# Mutating a minibinder against a Hymenobacter transcriptional repressor

The target is a transcriptional repressor from Hymenobacter, or possibly one domain of it.

Target sequence: MASPDRISQTLTHHKLRHTPVRRAVLQVLSSSPFALSGHEVEQQISSEVDRITLYRTLKTFEESGLIHRVIDTSDTVRYAACSIECSVQAHFDNHVHFKCTNCQHIYCLNQVAIPAVALPPGFEADTRDYLLAGVCRECKE

Its binding site includes helical stretches around His39, Tyr55 and Glu138, along with loop and strand residues around Thr76 and Asn102. The binder is an 89-residue minibinder that meets this surface mainly with its second helix.

Starting sequence: DPVLDRLARRFQETLAQFPEAAARFARLQVQLAAAQGAGGSPDNEARIRRLRRKLRRTRHRMEAHITQMGDLRWNRRPHLDKLAEAANQ

Here is the predicted structure of the unmutated complex.
């Protein structure tokens, strides 16, 4: 649940100056059960924010570790907020994502950890991504 | 420009899928209205439940197509800005 105090705490924790645009964008991403594209964020914020400002806000949030890209095969970049309970030092998203093949939403399954994978000698992973595809609960027939 | 060409192709593909989903949605609405007017047999109640599920799934697909078209337009703007910046060099 993304209270105003939690939004402010998150911005301060990531050393970001508080602005109305930054609060609005973080509120939308934090409240969403699935990852959002830049277009979807633009549609959900009701303020008059130009696209260049929104694009730069998302880039700043990603670079600071406040949000992360969700990897899939589409041309669309989608973002999800990192859990405020995640350590900034750890700064990893260790959960499974689920893409619905009907509605195309990508859900963050926070309770489902990515399985451990043994790597051959000489390989060290910097990131891990695990994406499942199927029909989500809302689209199930 | 290969990036712009790919985005345009994806847009046209998504646009072509929307009328099919809209037509299916309209047909399902007619079927649901007919089933609701027919009364409460157990078979008919099951049919109504199936039709409602199909309508929800089809609505979600239509919404996804609309969002995808908006996403493709949104993604084009940063690429056009890069091309304009390069031209000013």

Every structure here, and every gain, loss or lack of change, is a computed estimate rather than a measurement. Each candidate mutates the reference, meaning the best design so far, and is compared with it. Mutated positions always belong to the binder.

1. How does Arg10→His/Thr67→Ile change predicted binding? Arg10, on the first helix, grazes target Asp75, while Thr67, on the second, rests against target Glu40. Predicted binding erodes sharply, and the pair is dropped. The candidate cannot be placed on the target with confidence. Isoleucine may be too greasy a neighbor for a carboxylate, but either mutation could be responsible.

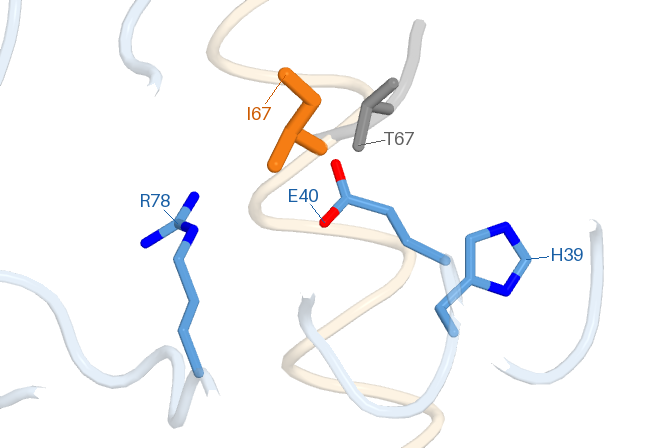
Thr67→Ile beside target His39, Glu40 and Arg78, with the old side chain gray, the new one orange and target residues blue. Only one of the repeated predictions is pictured each time, with dashes for its possible hydrogen bonds; the discussion ignores those that don't recur across predictions.

2. Is the target predicted to be bound less tightly after Arg57→Tyr/Trp74→Pro? Arg57 lies against target Asn102, with a backbone hydrogen bond, and Trp74 covers target Gly38, His39, Arg51, Leu54 and Tyr55. Yes, far less tightly in the prediction, so the reference stays. No reliable pose emerges. Proline removes a broad aromatic surface and tends to break helices, making it the likelier culprit, though it is not tested alone.

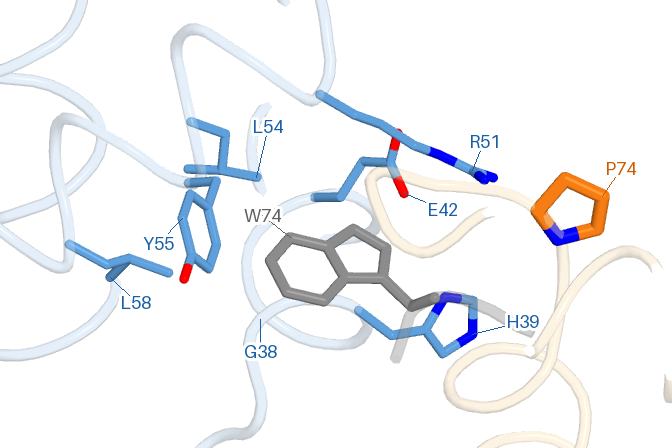
Trp74→Pro, laid onto the earlier design's pose, near target Gly38, His39, Arg51, Leu54 and Tyr55.

3. How does Arg61→Glu look for binding? Arg61, on the second helix, touches and hydrogen-bonds to target Asn102. Very poor: predicted binding deteriorates greatly, and the mutation is discarded. The model finds no convincing complex. Glutamate could also hydrogen-bond to asparagine, so the trouble may be its negative charge at a site with several acidic residues.

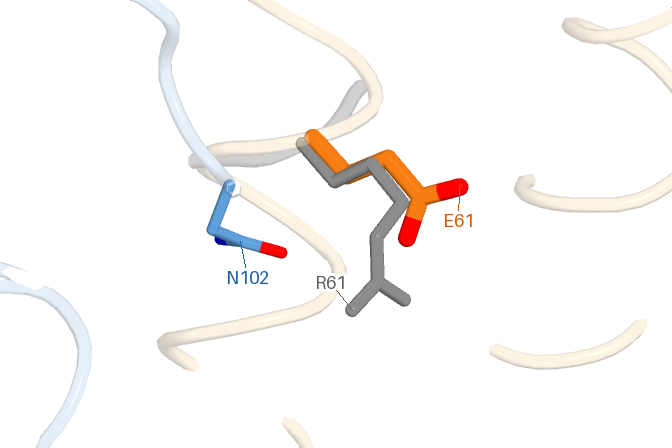
Arg61→Glu next to target Asn102.

4. Should I expect Arg77→Gly to leave binding intact, or change it? Arg77 sits on the second helix with no steady target contact. Expect it to stay about intact, so the reference is unchanged. Glycine makes no lasting contact either, and the arginine probably contributes little to this interface.

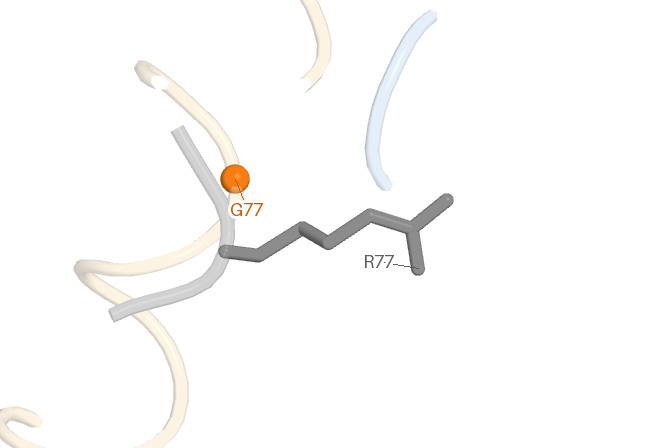
Arg77→Gly, with no target residue close enough to be drawn.

5. Does Thr67→Asn improve computed binding? The threonine leans on target Glu40. No, it is predicted to be roughly neutral and is not adopted. Asn67 keeps that contact and adds a hydrogen bond to Glu40, while binder Asp71 gains a salt bridge with target Arg78. Exposed polar contacts may only repay the cost of displacing water.

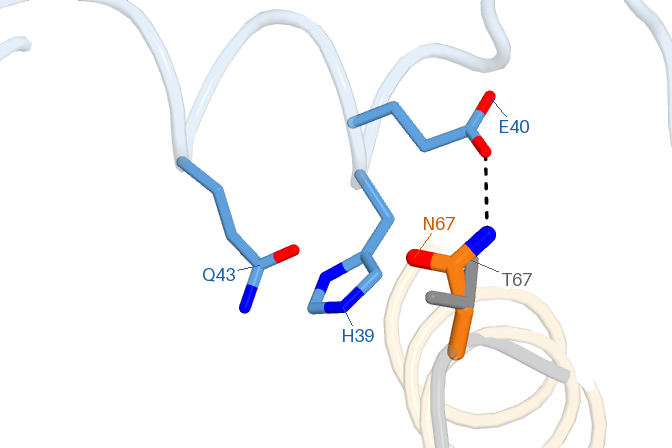
Thr67→Asn beside target His39, Glu40 and Gln43.

6. Is the binder predicted to bind better with Arg61→Gln? The arginine's partner, through packing and a hydrogen bond, is target Asn102. No, computed binding is about the same, and the reference holds. Glutamine preserves both interactions. Together with the glutamate result, this suggests that position 61 can do without a positive charge but tolerates a negative one badly.

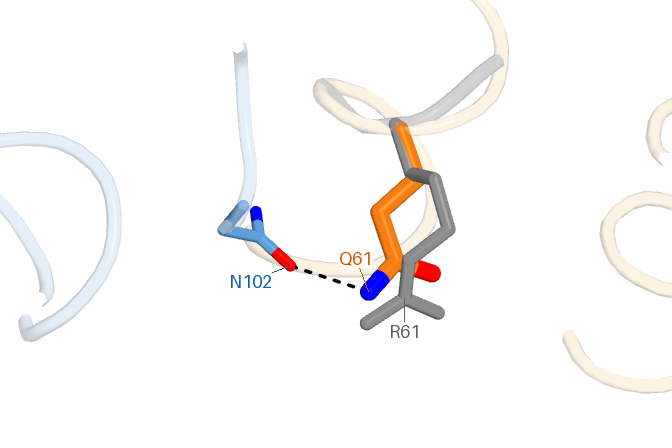
Arg61→Gln next to target Asn102.

7. What does Asp71→Asn do to binding? Asp71, on the second helix, hydrogen-bonds to target Ser37, touches target Thr76 and lies near the like charge of target Glu40. It boosts predicted binding, and this candidate becomes the reference. Asn71 keeps the Ser37 and Thr76 contacts, though binder Arg61 stops packing against target Asn102. An amide of nearly the same shape probably helps by removing the repulsion while preserving the hydrogen bond.

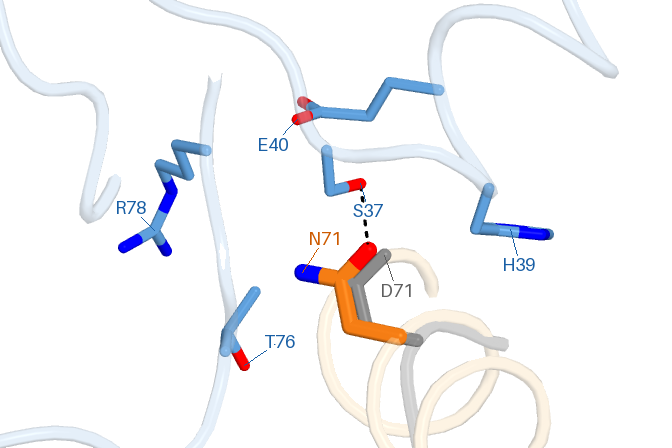
Asp71→Asn among target Ser37, His39, Glu40, Thr76 and Arg78.

8. Is the target expected to be held less tightly after Arg57→His/Trp74→Ser? Arg57 has its backbone hydrogen bond to target Asn102 and touches both Asn102 and Val135; Trp74 lies across target Gly38, His39, Glu42, Leu54 and Tyr55. Yes, the model expects a much weaker hold, and neither mutation is kept. There is no trustworthy pose. Serine cannot replace the surface of an indole ring, but because position 57 changes again, the tryptophan's importance remains an inference.

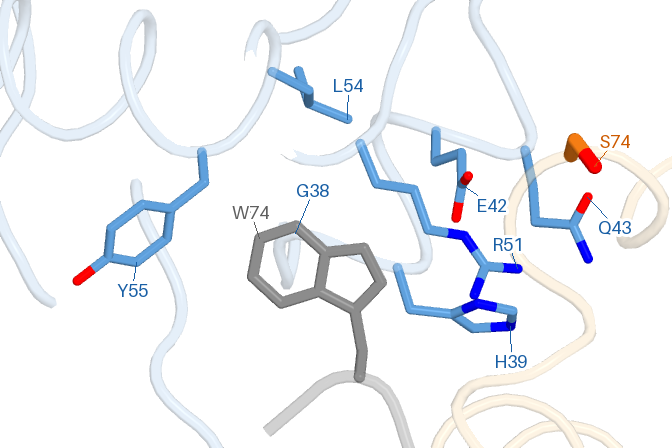
Trp74→Ser, laid onto the earlier design's pose, near target Gly38, His39, Glu42, Leu54 and Tyr55.

9. What is the outlook for Arg53→Met/Arg56→Trp? On the second helix, Arg53 rests on target Glu141, and Arg56 forms a salt bridge with target Glu138 and a hydrogen bond to its backbone. Poor: computed binding falls steeply, so the reference stands. The binder's position becomes uncertain. Trading two positive charges for hydrophobic groups plausibly suits this acidic patch badly, and tryptophan may also be too bulky.

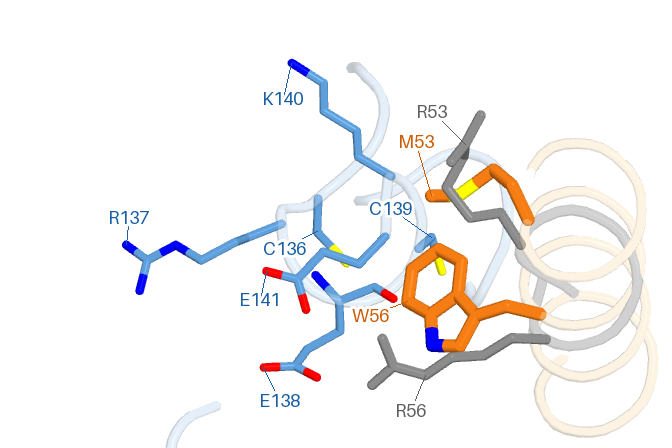
Arg53→Met/Arg56→Trp, laid onto the earlier design's pose, near target Glu138, Cys139, Lys140 and Glu141.

10. Should I expect Arg56→Lys/Ala64→Tyr/Asn75→Tyr to preserve binding, or alter it? Arg56 pairs with target Glu138, Ala64 fits against target Cys103 and Gln104, and Asn75 hydrogen-bonds to the backbone of target Asp75. Expect a large change for the worse, and none of these is carried forward. No dependable complex is modelled. Lysine retains the charge, so crowding by the tyrosines is a reasonable guess, though the effects cannot be separated.

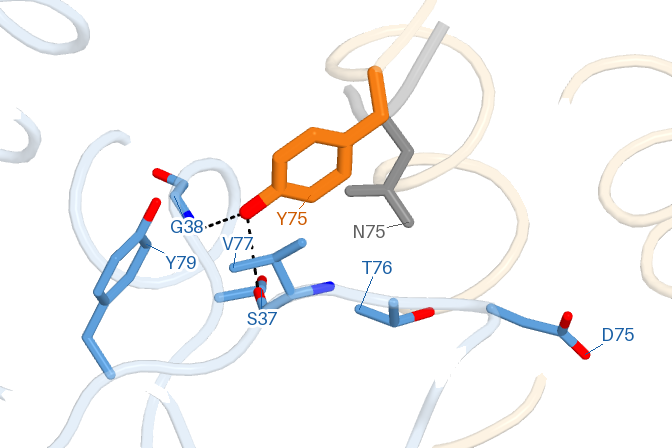
Asn75→Tyr near target Ser37, Gly38, Asp75 and Thr76.

11. Does Asn71→Thr improve modelled binding? Asn71 hydrogen-bonds to target Ser37 and sits against target Thr76. No, it makes predicted binding far worse, and asparagine stays. The candidate has no well-defined pose. Threonine is also neutral and polar, but it branches next to the backbone and may lack the reach that lets both aspartate and asparagine meet Ser37.

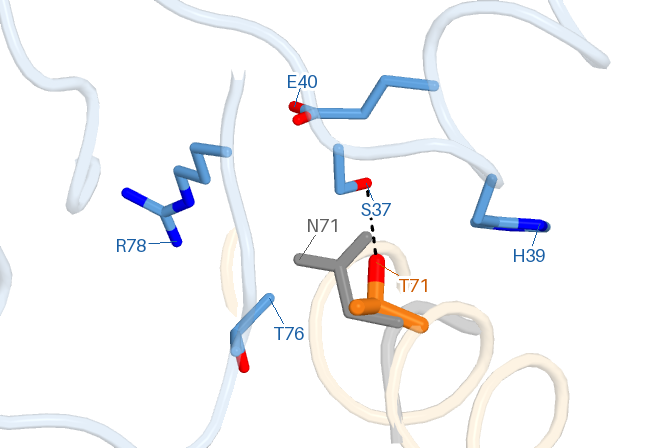
Asn71→Thr among target Ser37, His39, Glu40, Thr76 and Arg78.

12. Is the target expected to be bound better with Pro19→Asn/Arg77→Gly? Neither Pro19, on the first helix, nor Arg77 has a steady target contact. Yes, better in the prediction, and both enter the reference. The new residues make no lasting contact either. Binder Arg61 packs on target Asn102 again, while binder Arg56 and Asn75 lose their hydrogen bonds to the backbone of target Glu138 and Asp75. These contacts do not explain the gain. Arg77→Gly alone was neutral in an earlier reference, so Pro19→Asn or the combination may be acting through the binder's fold.

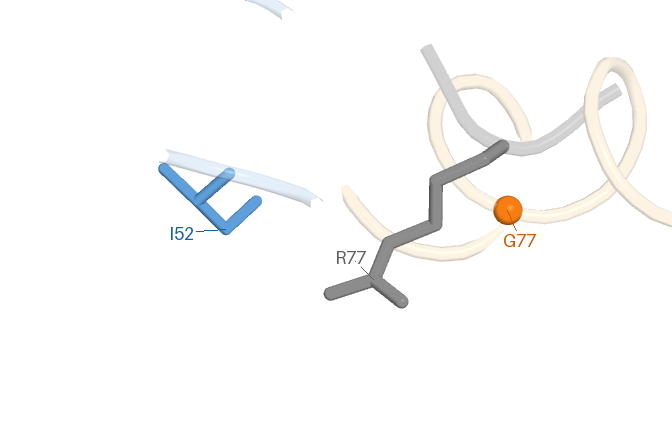
Arg77→Gly near target Ile52.

13. How does Thr67→Asn/Pro78→Leu/Lys82→Phe affect binding? Thr67 touches target Glu40, while Pro78 and Lys82, farther along the second helix, have no steady contact in this reference. It boosts predicted binding greatly, and all three join the reference. Asn67 hydrogen-bonds to Glu40, Leu78 packs against target Arg51, Ile52 and Tyr55, and Phe82 also meets Tyr55. The backbone of binder Gly77 now hydrogen-bonds to Arg51, and binder Asp81 forms a salt bridge with Arg51 and touches Ile52. Since Thr67→Asn was neutral earlier, the likely explanation is new hydrophobic coverage, perhaps helped by a more regular helix without proline, though neither of the other mutations is isolated.

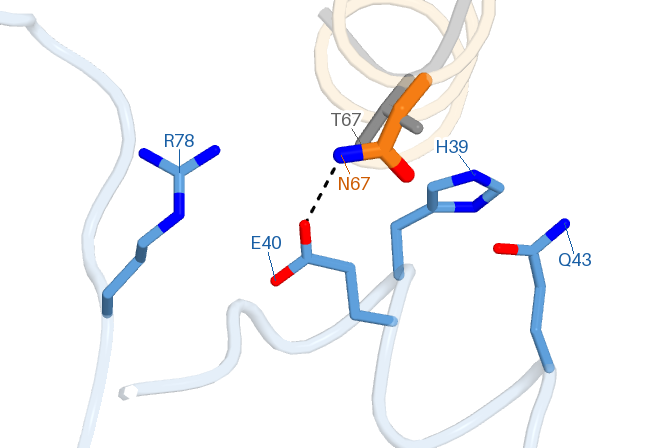
Thr67→Asn beside target His39, Glu40, Gln43 and Arg78.

14. Is the target predicted to be bound less tightly after Arg56→Gln? Binder Arg56 now lies against target Glu141 and hydrogen-bonds to its backbone. No, about equally tightly in the model, and the reference is retained. Gln56 makes no steady contact, which suggests that this interaction at the edge of the site is worth little here.

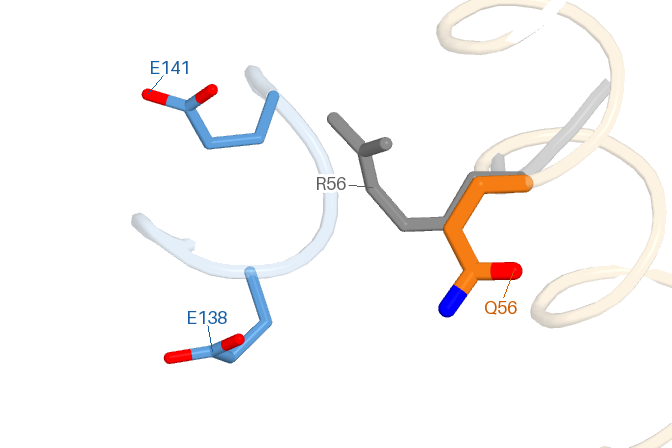
Arg56→Gln near target Glu138 and Glu141.

15. How does Arg56→Leu/Asn67→Lys/Glu85→Asp look for binding? Binder Arg56 contacts target Glu141, Asn67 hydrogen-bonds to target Glu40, and Glu85 touches target Ile52 and forms a salt bridge with the target's own Arg56. Poor: predicted binding deteriorates, and the set is dropped. Leu56 has no steady partner, Lys67 only brushes target His39, Glu40 and His105, and Asp85 scarcely reaches target Arg56. Binder Trp74 also loses target Tyr55. As the Glu141 contact appears dispensable, an overlong lysine or a too-short aspartate is the likelier cause.

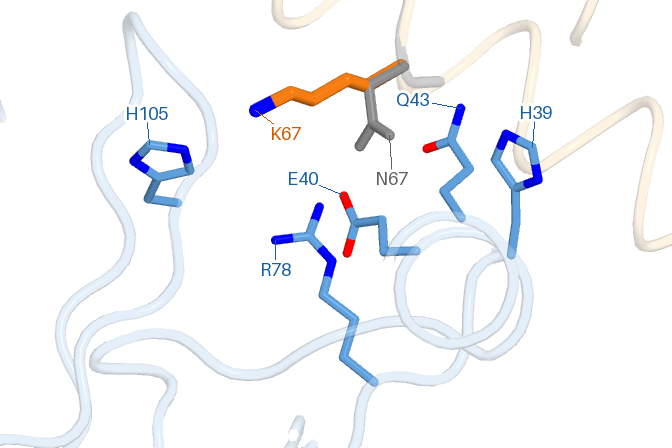
Asn67→Lys near target His39, Glu40, Gln43, Arg78 and His105.

16. Should I expect Phe82→Met to leave binding intact, or change it? Phe82 packs against target Tyr55. Expect it to remain essentially intact, with phenylalanine staying in the reference. Methionine lies against the same ring, so a sizable hydrophobic side chain seems sufficient, aromatic or not.

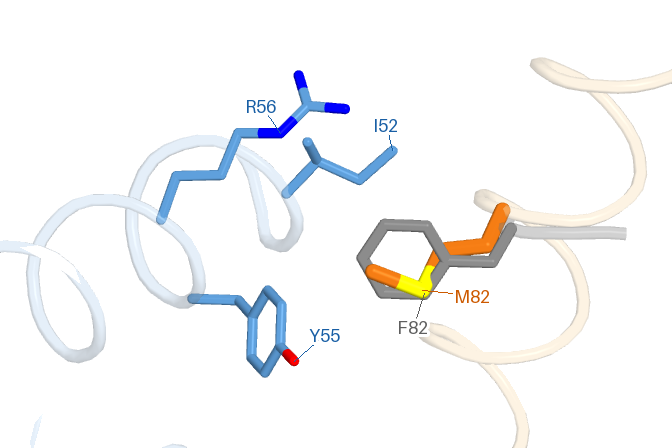
Phe82→Met beside target Ile52, Tyr55 and Arg56.

17. Does His60→Arg improve predicted binding? His60, on the second helix, rests on target Glu138 and Cys139. No, the computed effect is roughly neutral, and histidine is kept. Arg60 maintains both contacts and reaches target Cys103, while binder Arg56 gains a salt bridge with Glu138. Ordering long, flexible side chains may cost as much as those contacts return.

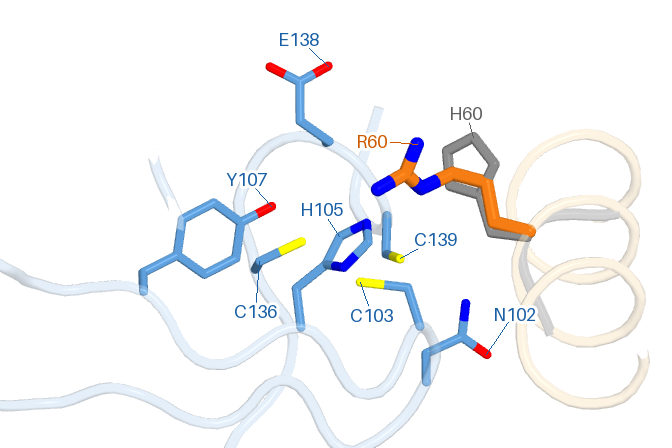
His60→Arg near target Cys103, Glu138 and Cys139.

18. Is the binder expected to bind better with Arg10→Leu/Arg61→Ile/Leu78→Phe? Arg10 forms a salt bridge with target Asp75, Arg61 hydrogen-bonds to target Asn102, and Leu78 contacts target Arg51, Ile52 and Tyr55. No, far worse by prediction, so the reference is unchanged. Leu10 only skims Asp75, Ile61 touches Asn102 without a hydrogen bond, and Phe78 keeps Ile52 and Tyr55 but loses Arg51. Binder Phe82 loses Tyr55, binder Glu85 loses its salt bridge, and binder Arg57 shifts its packing from target Asn102 to Cys139. Lost polar bonds and a ring that displaces its neighbors could both contribute.

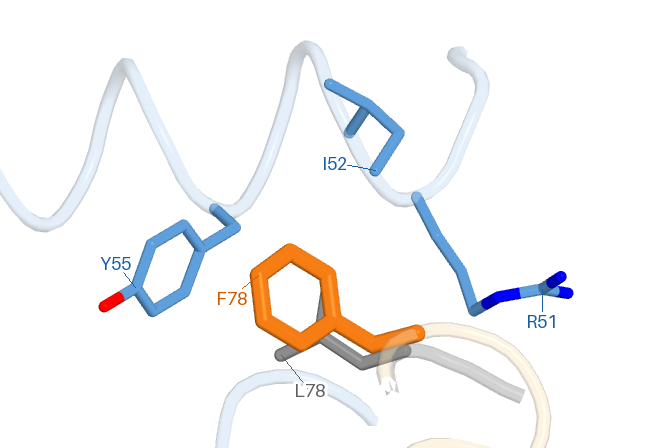
Leu78→Phe beside target Arg51, Ile52 and Tyr55.

The best design overall is candidate 13, carrying Pro19→Asn/Thr67→Asn/Asp71→Asn/Arg77→Gly/Pro78→Leu/Lys82→Phe. It is predicted to bind far better than the starting design, with a confidently modelled interface.

Final sequence: DPVLDRLARRFQETLAQFNEAAARFARLQVQLAAAQGAGGSPDNEARIRRLRRKLRRTRHRMEAHINQMGNLRWNRGLHLDFLAEAANQ

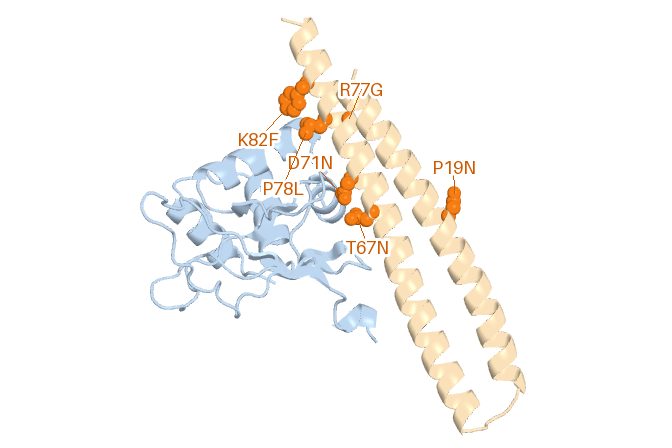
The whole final complex, with the target pale blue, the binder pale orange and side chains that differ from the start as orange spheres.

What does this target want from a binder? The predictions favor hydrophobic coverage of its Arg51, Ile52 and Tyr55 patch: tryptophan at binder position 74, leucine at 78, and phenylalanine or methionine at 82. Beside these, binder Asp81 and Glu85 pair with target Arg51 and Arg56.

Toward the middle of the site, they favor asparagine at binder position 71 for target Ser37, threonine or asparagine at 67 for target Glu40, and arginine or glutamine at 61 for target Asn102. Binder Ala64 appears best left small. Binder arginines 6, 10 and 53 complement acidic target residues, and Arg57 holds target Asn102, although none is tested alone. Binder position 56 accepts glutamine, and 60 accepts arginine, without a predicted gain.

The clearest things to avoid are negative charge at binder positions 61 and 71 and threonine at 71. On the weaker evidence of combined mutations, the predictions also disfavor replacing Trp74, shortening Glu85, and putting bulky or greasy side chains where the binder meets polar target residues.